# Design review: a nanobody against Psychromonas acylphosphatase

The starting design is a 126-residue nanobody (VHH) modelled against one face of acylphosphatase from Psychromonas. Every structure and outcome here comes from computation, not measurement.

Target sequence: MEEQDIQYVYKAIVKGKVQGVGFRYFTSKQAKRFNVLGHAKNLQDGSVEVLMLAKKASLLSLIQWLENGPETAIVESFEGEFIDVTEIGDEKPSGFSCL

Starting design: QVQLQESGGGLVAAGGSLRLSCAASGNTDRIYVTGWYRQAPGKERELVASILLDGRTSYADSVKGRFTISRDNAKNTVYLAMASLKPEDTAVYYCAAAIRYIGSRDSYSTSVYDYWGQGTQVTVSS

Residues are numbered sequentially along each chain, without an antibody numbering scheme, and all replacements are in the nanobody. Its CDR3 runs along a target strand, with Tyr101 and Gly103 making backbone hydrogen bonds to target Gly80 and Phe78. Tyr32 in CDR1 and Leu53 in CDR2 cover a hydrophobic patch around target Leu60 and Phe82, while Arg30, Arg56 and Arg100 reach acidic target residues nearby.

## Leu53 to Val

Leu53 rests against target Lys56, Leu60 and Phe82. Shortening it to valine is computed to be unfavorable, and no reliable binding pose emerges. Valine probably cannot reach as far into the patch.

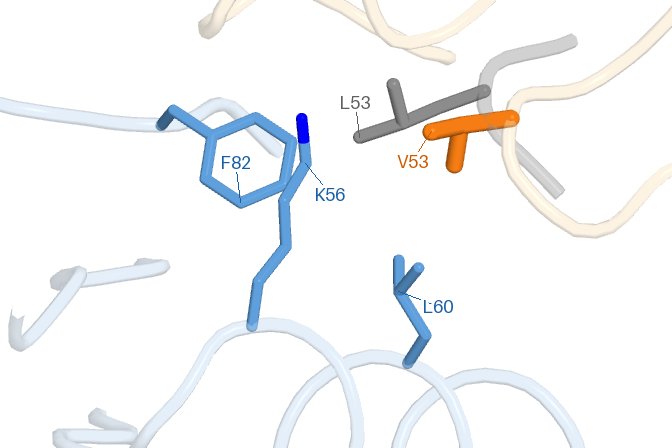
Leu53 to Val near Lys56, Leu60 and Phe82, with the old side chain gray, the new one orange and target residues blue. Each close-up shows one of several predicted models, with close polar atoms joined by dashes; a bond that most other predictions lack is treated as absent in the text.

## Asp54 to Lys and Arg105 to Gln

Asp54 hydrogen-bonds to target Gln64, while Arg105 only grazes Asn68 and the stretch from Ala73 to Glu76. The pair is computed to be unfavorable, leaving the placement uncertain. Either the charge reversal or the lost arginine could be responsible.

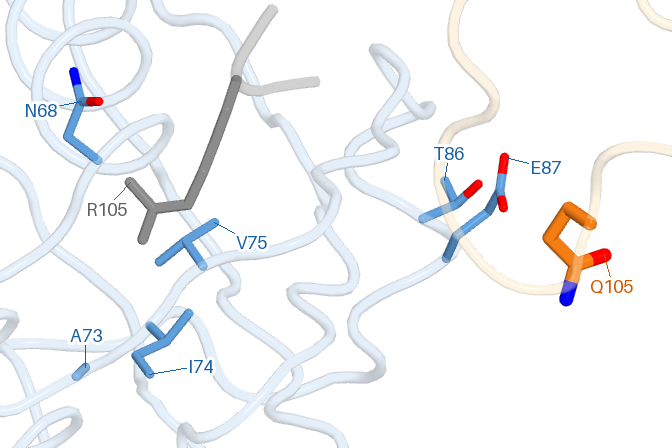
Arg105 to Gln, overlaid on the earlier pose, near target Asn68, Ala73, Ile74 and Val75.

## Arg100 to Asn

Arg100 forms salt bridges with target Glu79 and Glu81. Asparagine is computed to be unfavorable and yields no dependable pose. Being short and neutral, it cannot supply the charge pairing.

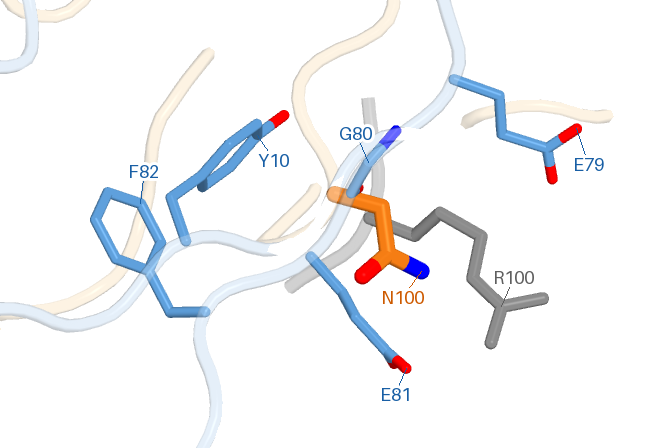
Arg100 to Asn beside target Glu79, Gly80 and Glu81.

## Leu53 to Tyr

This candidate puts an aromatic ring where leucine meets target Lys56, Leu60 and Phe82. It is computed to be unfavorable, with no clear docking. Together with valine, this suggests a site sensitive to size and shape.

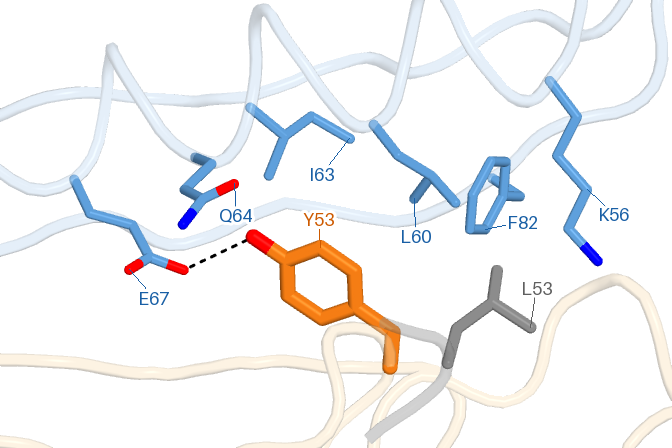
Leu53 to Tyr among target Lys56, Leu60, Ile63 and Phe82.

## Arg30 to Ile

Arg30 lies along target Phe82, Ile83 and Asp84, forming a salt bridge with the last. With isoleucine, the result is computed to be unfavorable and the pose is unresolved. Hydrophobic packing alone apparently cannot replace arginine's reach and charge.

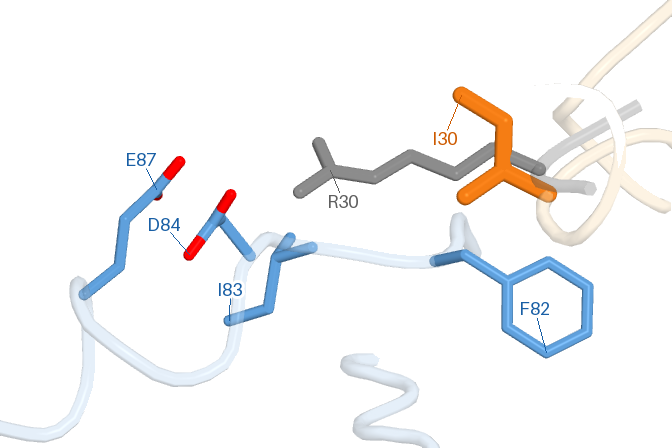
Arg30 to Ile near target Phe82, Ile83, Asp84 and Glu87.

## Asp29 to Tyr and Arg56 to Met

Asp29 brushes target Tyr8, and the nanobody's Arg56 pairs with target Glu67. Replacing both is computed to be unfavorable, without a trustworthy pose. Losing the salt bridge is a plausible cause, though the added tyrosine may also matter.

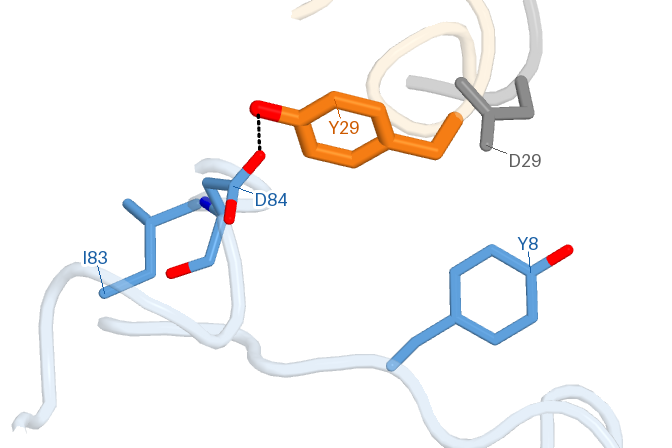
Asp29 to Tyr near target Tyr8, Ile83 and Asp84.

## Arg30 to His and Arg56 to Tyr

These arginines pair with target Asp84 and Glu67, respectively. The double replacement is computed to be unfavorable, and the model settles on no convincing placement. Two positive charges leave an acidic surface together, so their contributions cannot be separated.

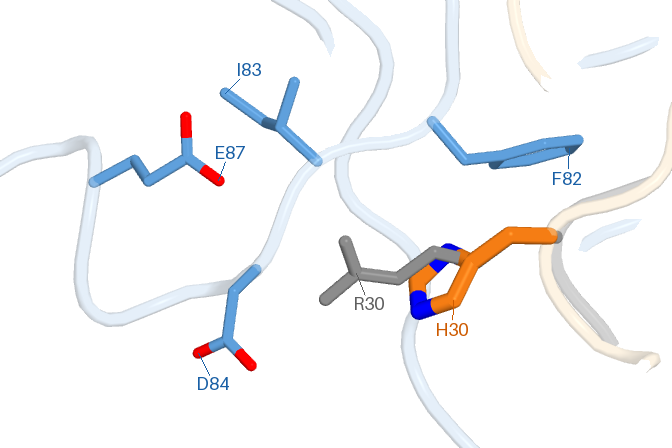
Arg30 to His, overlaid on the earlier pose, near target Phe82, Ile83, Asp84 and Glu87.

## Arg100 to Lys

Arg100 bridges target Glu79 and Glu81. Lysine is computed to be favorable, and this becomes the working design. Lys100 packs against Glu79 and keeps only that salt bridge. Comparison with asparagine suggests that a long, positive side chain matters, but the contacts do not explain lysine's advantage over arginine.

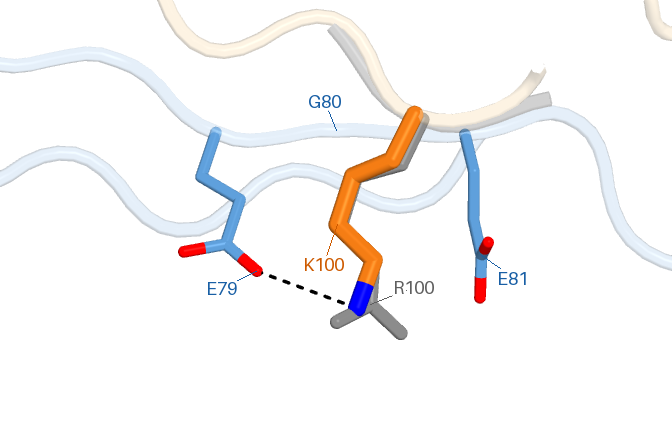
Arg100 to Lys beside target Glu79, Gly80 and Glu81.

## Arg30 to Lys

In the new working design, Arg30 rests on target Phe82 and Ile83. Here lysine is computed to be unfavorable, with no reliable pose. Charge alone seems insufficient; arginine's broad, flat guanidinium group may provide packing that lysine cannot.

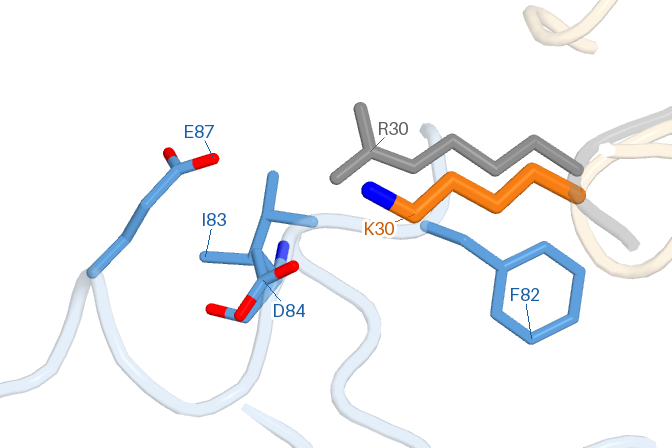
Arg30 to Lys near target Phe82, Ile83, Asp84 and Glu87.

## Tyr32 to Phe

Tyr32 sits among target Tyr10, Leu60, Ile63 and Phe82. Removing its hydroxyl is computed to be favorable, and Phe32 joins Lys100 in the working design. The ring keeps the same neighbors, so the gain may come from no longer burying a polar group in a hydrophobic pocket.

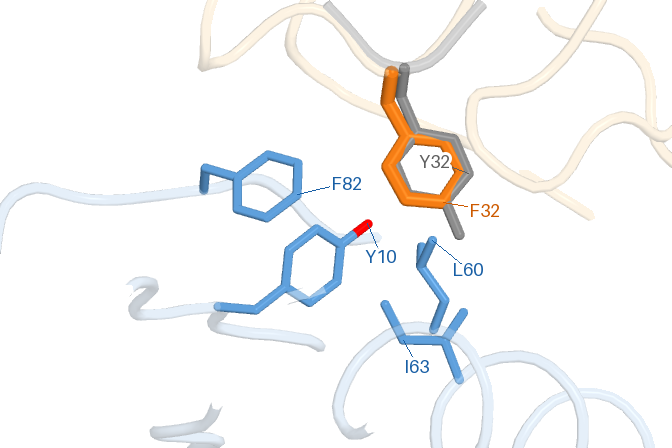
Tyr32 to Phe among target Tyr10, Leu60, Ile63 and Phe82.

## Arg105 to Phe

Arg105 now makes a backbone hydrogen bond with target Glu76. Phenylalanine is computed to be strongly unfavorable, and the placement becomes uncertain. That bond needs no particular side chain, so the trouble may be a hydrophobic ring replacing a positive charge beside an acidic residue.

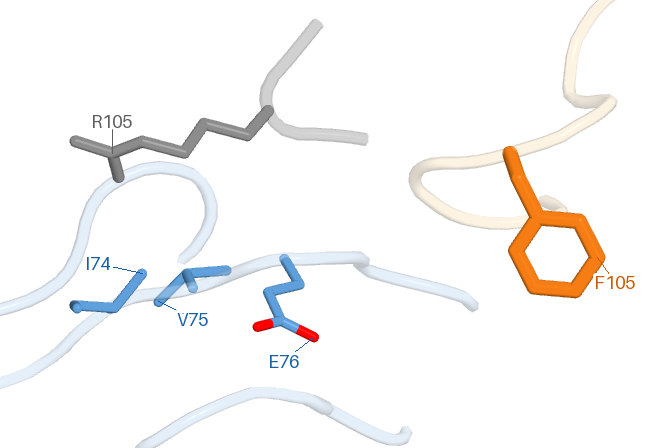
Arg105 to Phe, overlaid on the earlier pose, near target Ile74, Val75 and Glu76.

## Phe32 to Met

Phe32 fills the pocket of target Tyr10, Leu60, Ile63 and Phe82. Methionine is computed to be markedly unfavorable, giving no dependable pose. A flexible chain probably fills this space less well than a flat ring.

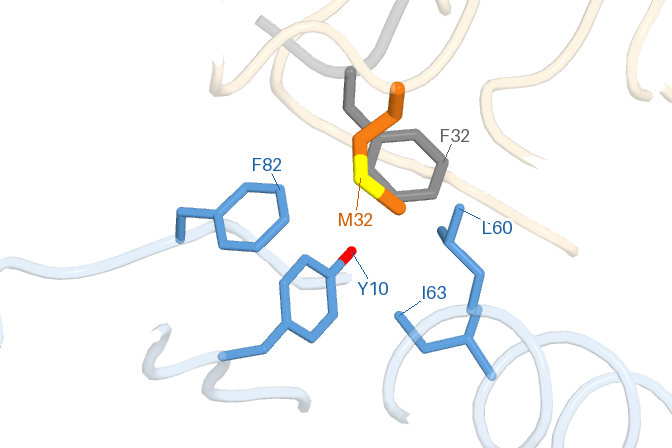
Phe32 to Met among target Tyr10, Leu60, Ile63 and Phe82.

## Arg30 to Met

In this working design, Arg30 lies along target Phe82 and Ile83 and again pairs with Asp84. The change to methionine is computed to be strongly unfavorable, with docking unresolved. Length without charge seems no better an answer than lysine's charge without a guanidinium group.

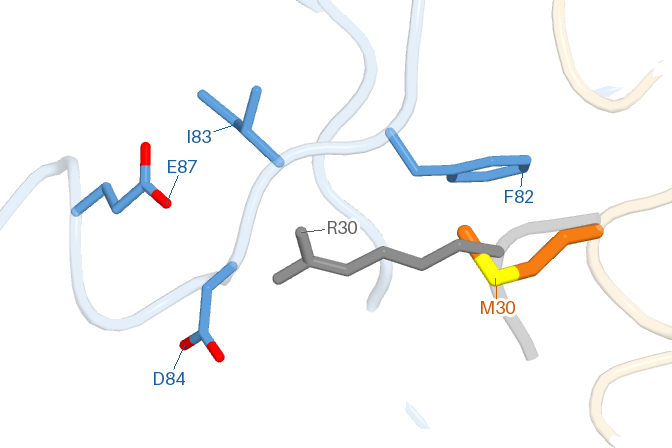
Arg30 to Met near target Phe82, Ile83, Asp84 and Glu87.

## Gly103 to Arg and Ser107 to Gly

Gly103 hydrogen-bonds through its backbone to target Phe78, while Ser107 has no persistent target contact. Together the replacements are computed to be strongly favorable, and both enter the working design.

Arg103 keeps the backbone bond and adds packing and a salt bridge with target Glu67. Nearby, Arg105 gains packing and a salt bridge with target Glu76. Gly107 makes no lasting contact but may let the loop adjust. The new charge pairs offer a likely explanation, although neither replacement is tested alone.

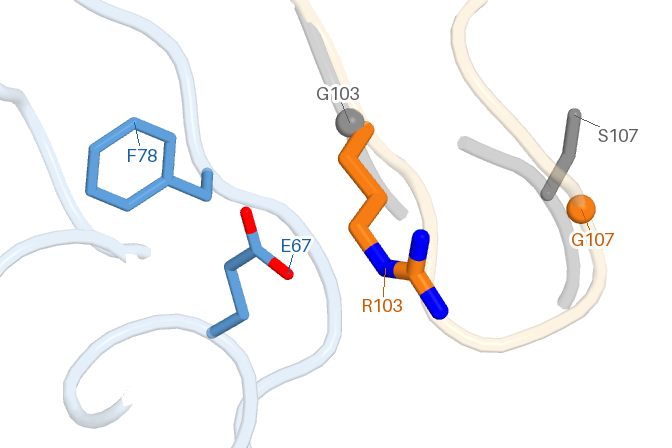
Gly103 to Arg and Ser107 to Gly, with target Glu67 and Phe78.

## Phe32 to Met and Ser104 to Thr

Phe32 occupies its hydrophobic pocket, and Ser104 skims target Glu76 and Ser77. This candidate is computed to be unfavorable. Met32 retains target Tyr10, Leu60 and Phe82 but loses Ile63, while Thr104 stays peripheral. Leu53 gains contact with target Lys56, and Arg30 loses a salt bridge that the working design makes with target Glu87. Poorer pocket filling would fit the earlier methionine result.

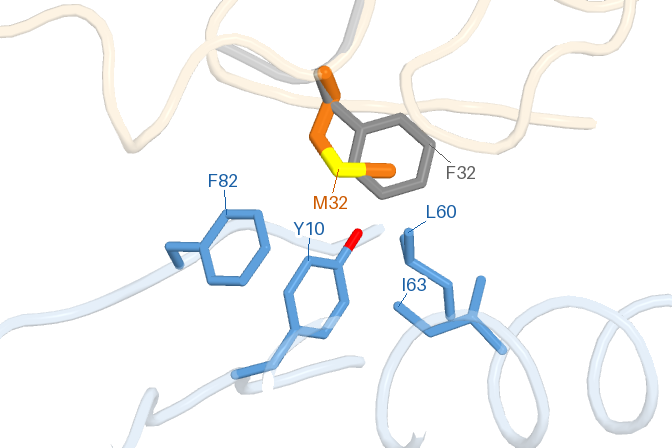
Phe32 to Met within the pocket of target Tyr10, Leu60, Ile63 and Phe82.

## Arg103 to Tyr

Arg103 pairs with target Glu67 and bonds to the backbone of Phe78. Tyrosine is computed to be unfavorable. It keeps that backbone bond, packs against target Glu67, Ser77 and Phe78, and hydrogen-bonds to the Glu67 backbone; Leu53 also picks up target Lys56.

However, the salt bridge at position 103 disappears, as do those from Arg30 to target Glu87 and Arg105 to target Glu76. Tyr101 also stops packing against Glu67. The extra packing apparently cannot make up for the lost charge pairing.

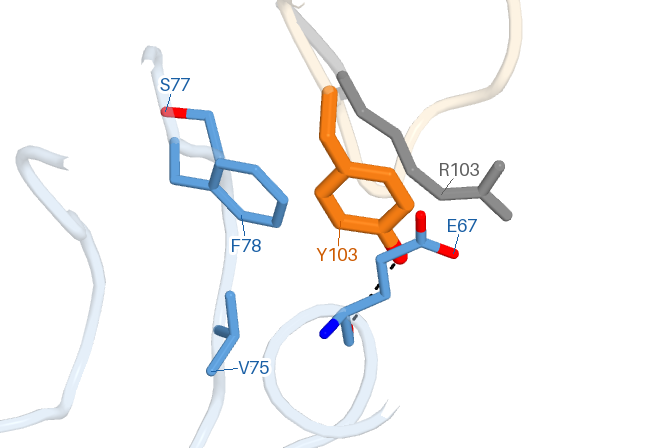
Arg103 to Tyr near target Glu67, Val75, Ser77 and Phe78.

## Ile31 to Asp and Ser104 to Gly

Ile31 has no lasting target contact, and Ser104 only grazes target Glu76 and Ser77. The combination is computed to be strongly unfavorable. The new residues remain equally peripheral, though Arg30 loses its bridge to target Glu87. Contacts explain little of so large a drop; altered loop shape or added negative charge near an acidic surface may contribute.

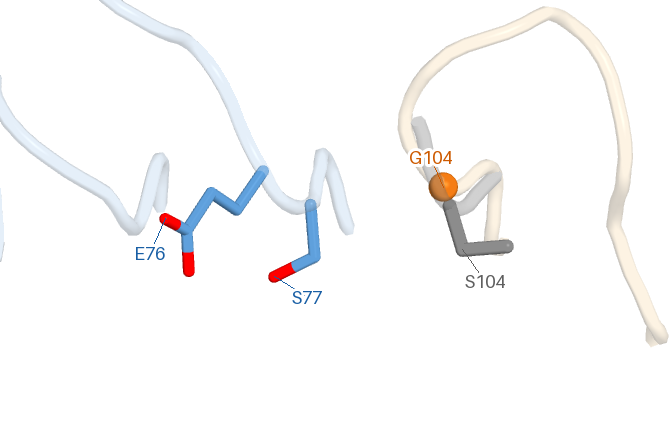
Ser104 to Gly beside target Glu76 and Ser77.

## Asp54 to Ser

Asp54 now packs against target Leu60. Serine is computed to be unfavorable. It hardly reaches Leu60, although Leu53 gains contact with target Lys56. The smaller side chain may leave the edge of the patch less well covered.

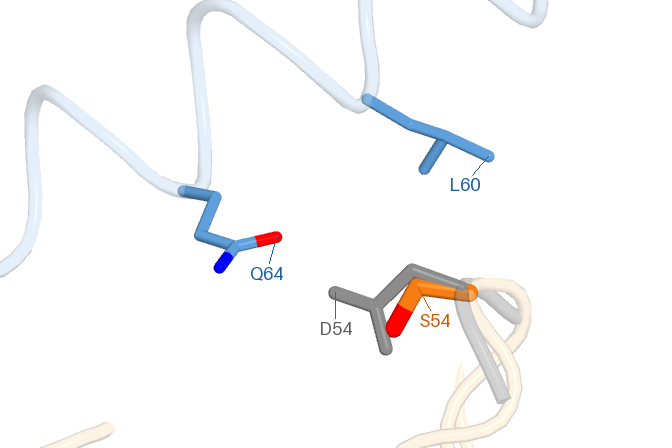
Asp54 to Ser near target Leu60 and Gln64.

## Ser104 to Thr

Ser104, in light contact with target Glu76 and Ser77, is replaced on its own. Threonine is computed to be roughly neutral, and the working design keeps serine. The contacts stay just as light, which points to Met32 as the likelier liability when the two were combined.

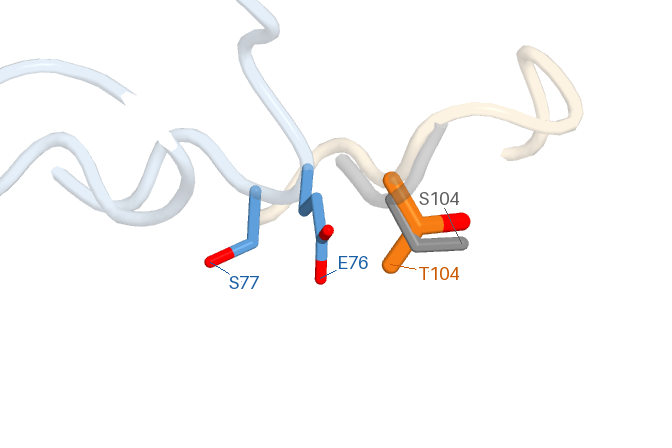
Ser104 to Thr beside target Glu76 and Ser77.

## The final design and what the target asks of a binder

The best design overall carries Tyr32 to Phe, Arg100 to Lys, Gly103 to Arg and Ser107 to Gly. It is computed to be far more favorable than the start, with a confidently predicted interface.

Final design: QVQLQESGGGLVAAGGSLRLSCAASGNTDRIFVTGWYRQAPGKERELVASILLDGRTSYADSVKGRFTISRDNAKNTVYLAMASLKPEDTAVYYCAAAIKYIRSRDGYSTSVYDYWGQGTQVTVSS

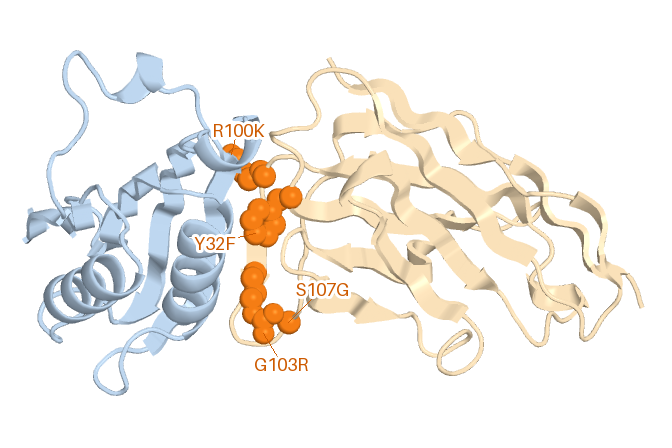
The final complex, with the target pale blue, the nanobody pale orange and side chains that differ from the start as orange spheres.

The predictions favor a closely fitted hydrophobic center: phenylalanine at nanobody position 32 against target Tyr10, Leu60, Ile63 and Phe82, with Leu53 and Asp54 alongside. They also favor long, positive side chains around it. Arg30 meets target Asp84 and Glu87, Lys100 meets Glu79, Arg103 meets Glu67, and Arg105 meets Glu76. Arg56 also pairs with Glu67, though it is never replaced alone. Throughout the final CDR3 contact, backbone bonds from positions 101, 103 and 105 hold the loop along target Gly80, Phe78 and Glu76.

On these predictions, avoid neutralizing the positive positions, putting methionine at 32, resizing Leu53 or shrinking Asp54. Position 104 tolerates threonine, but glycine there combined with aspartate at 31 is costly despite their slight contact with the target. Arginine and lysine should be chosen site by site: the predictions prefer lysine at 100 and arginine at 30.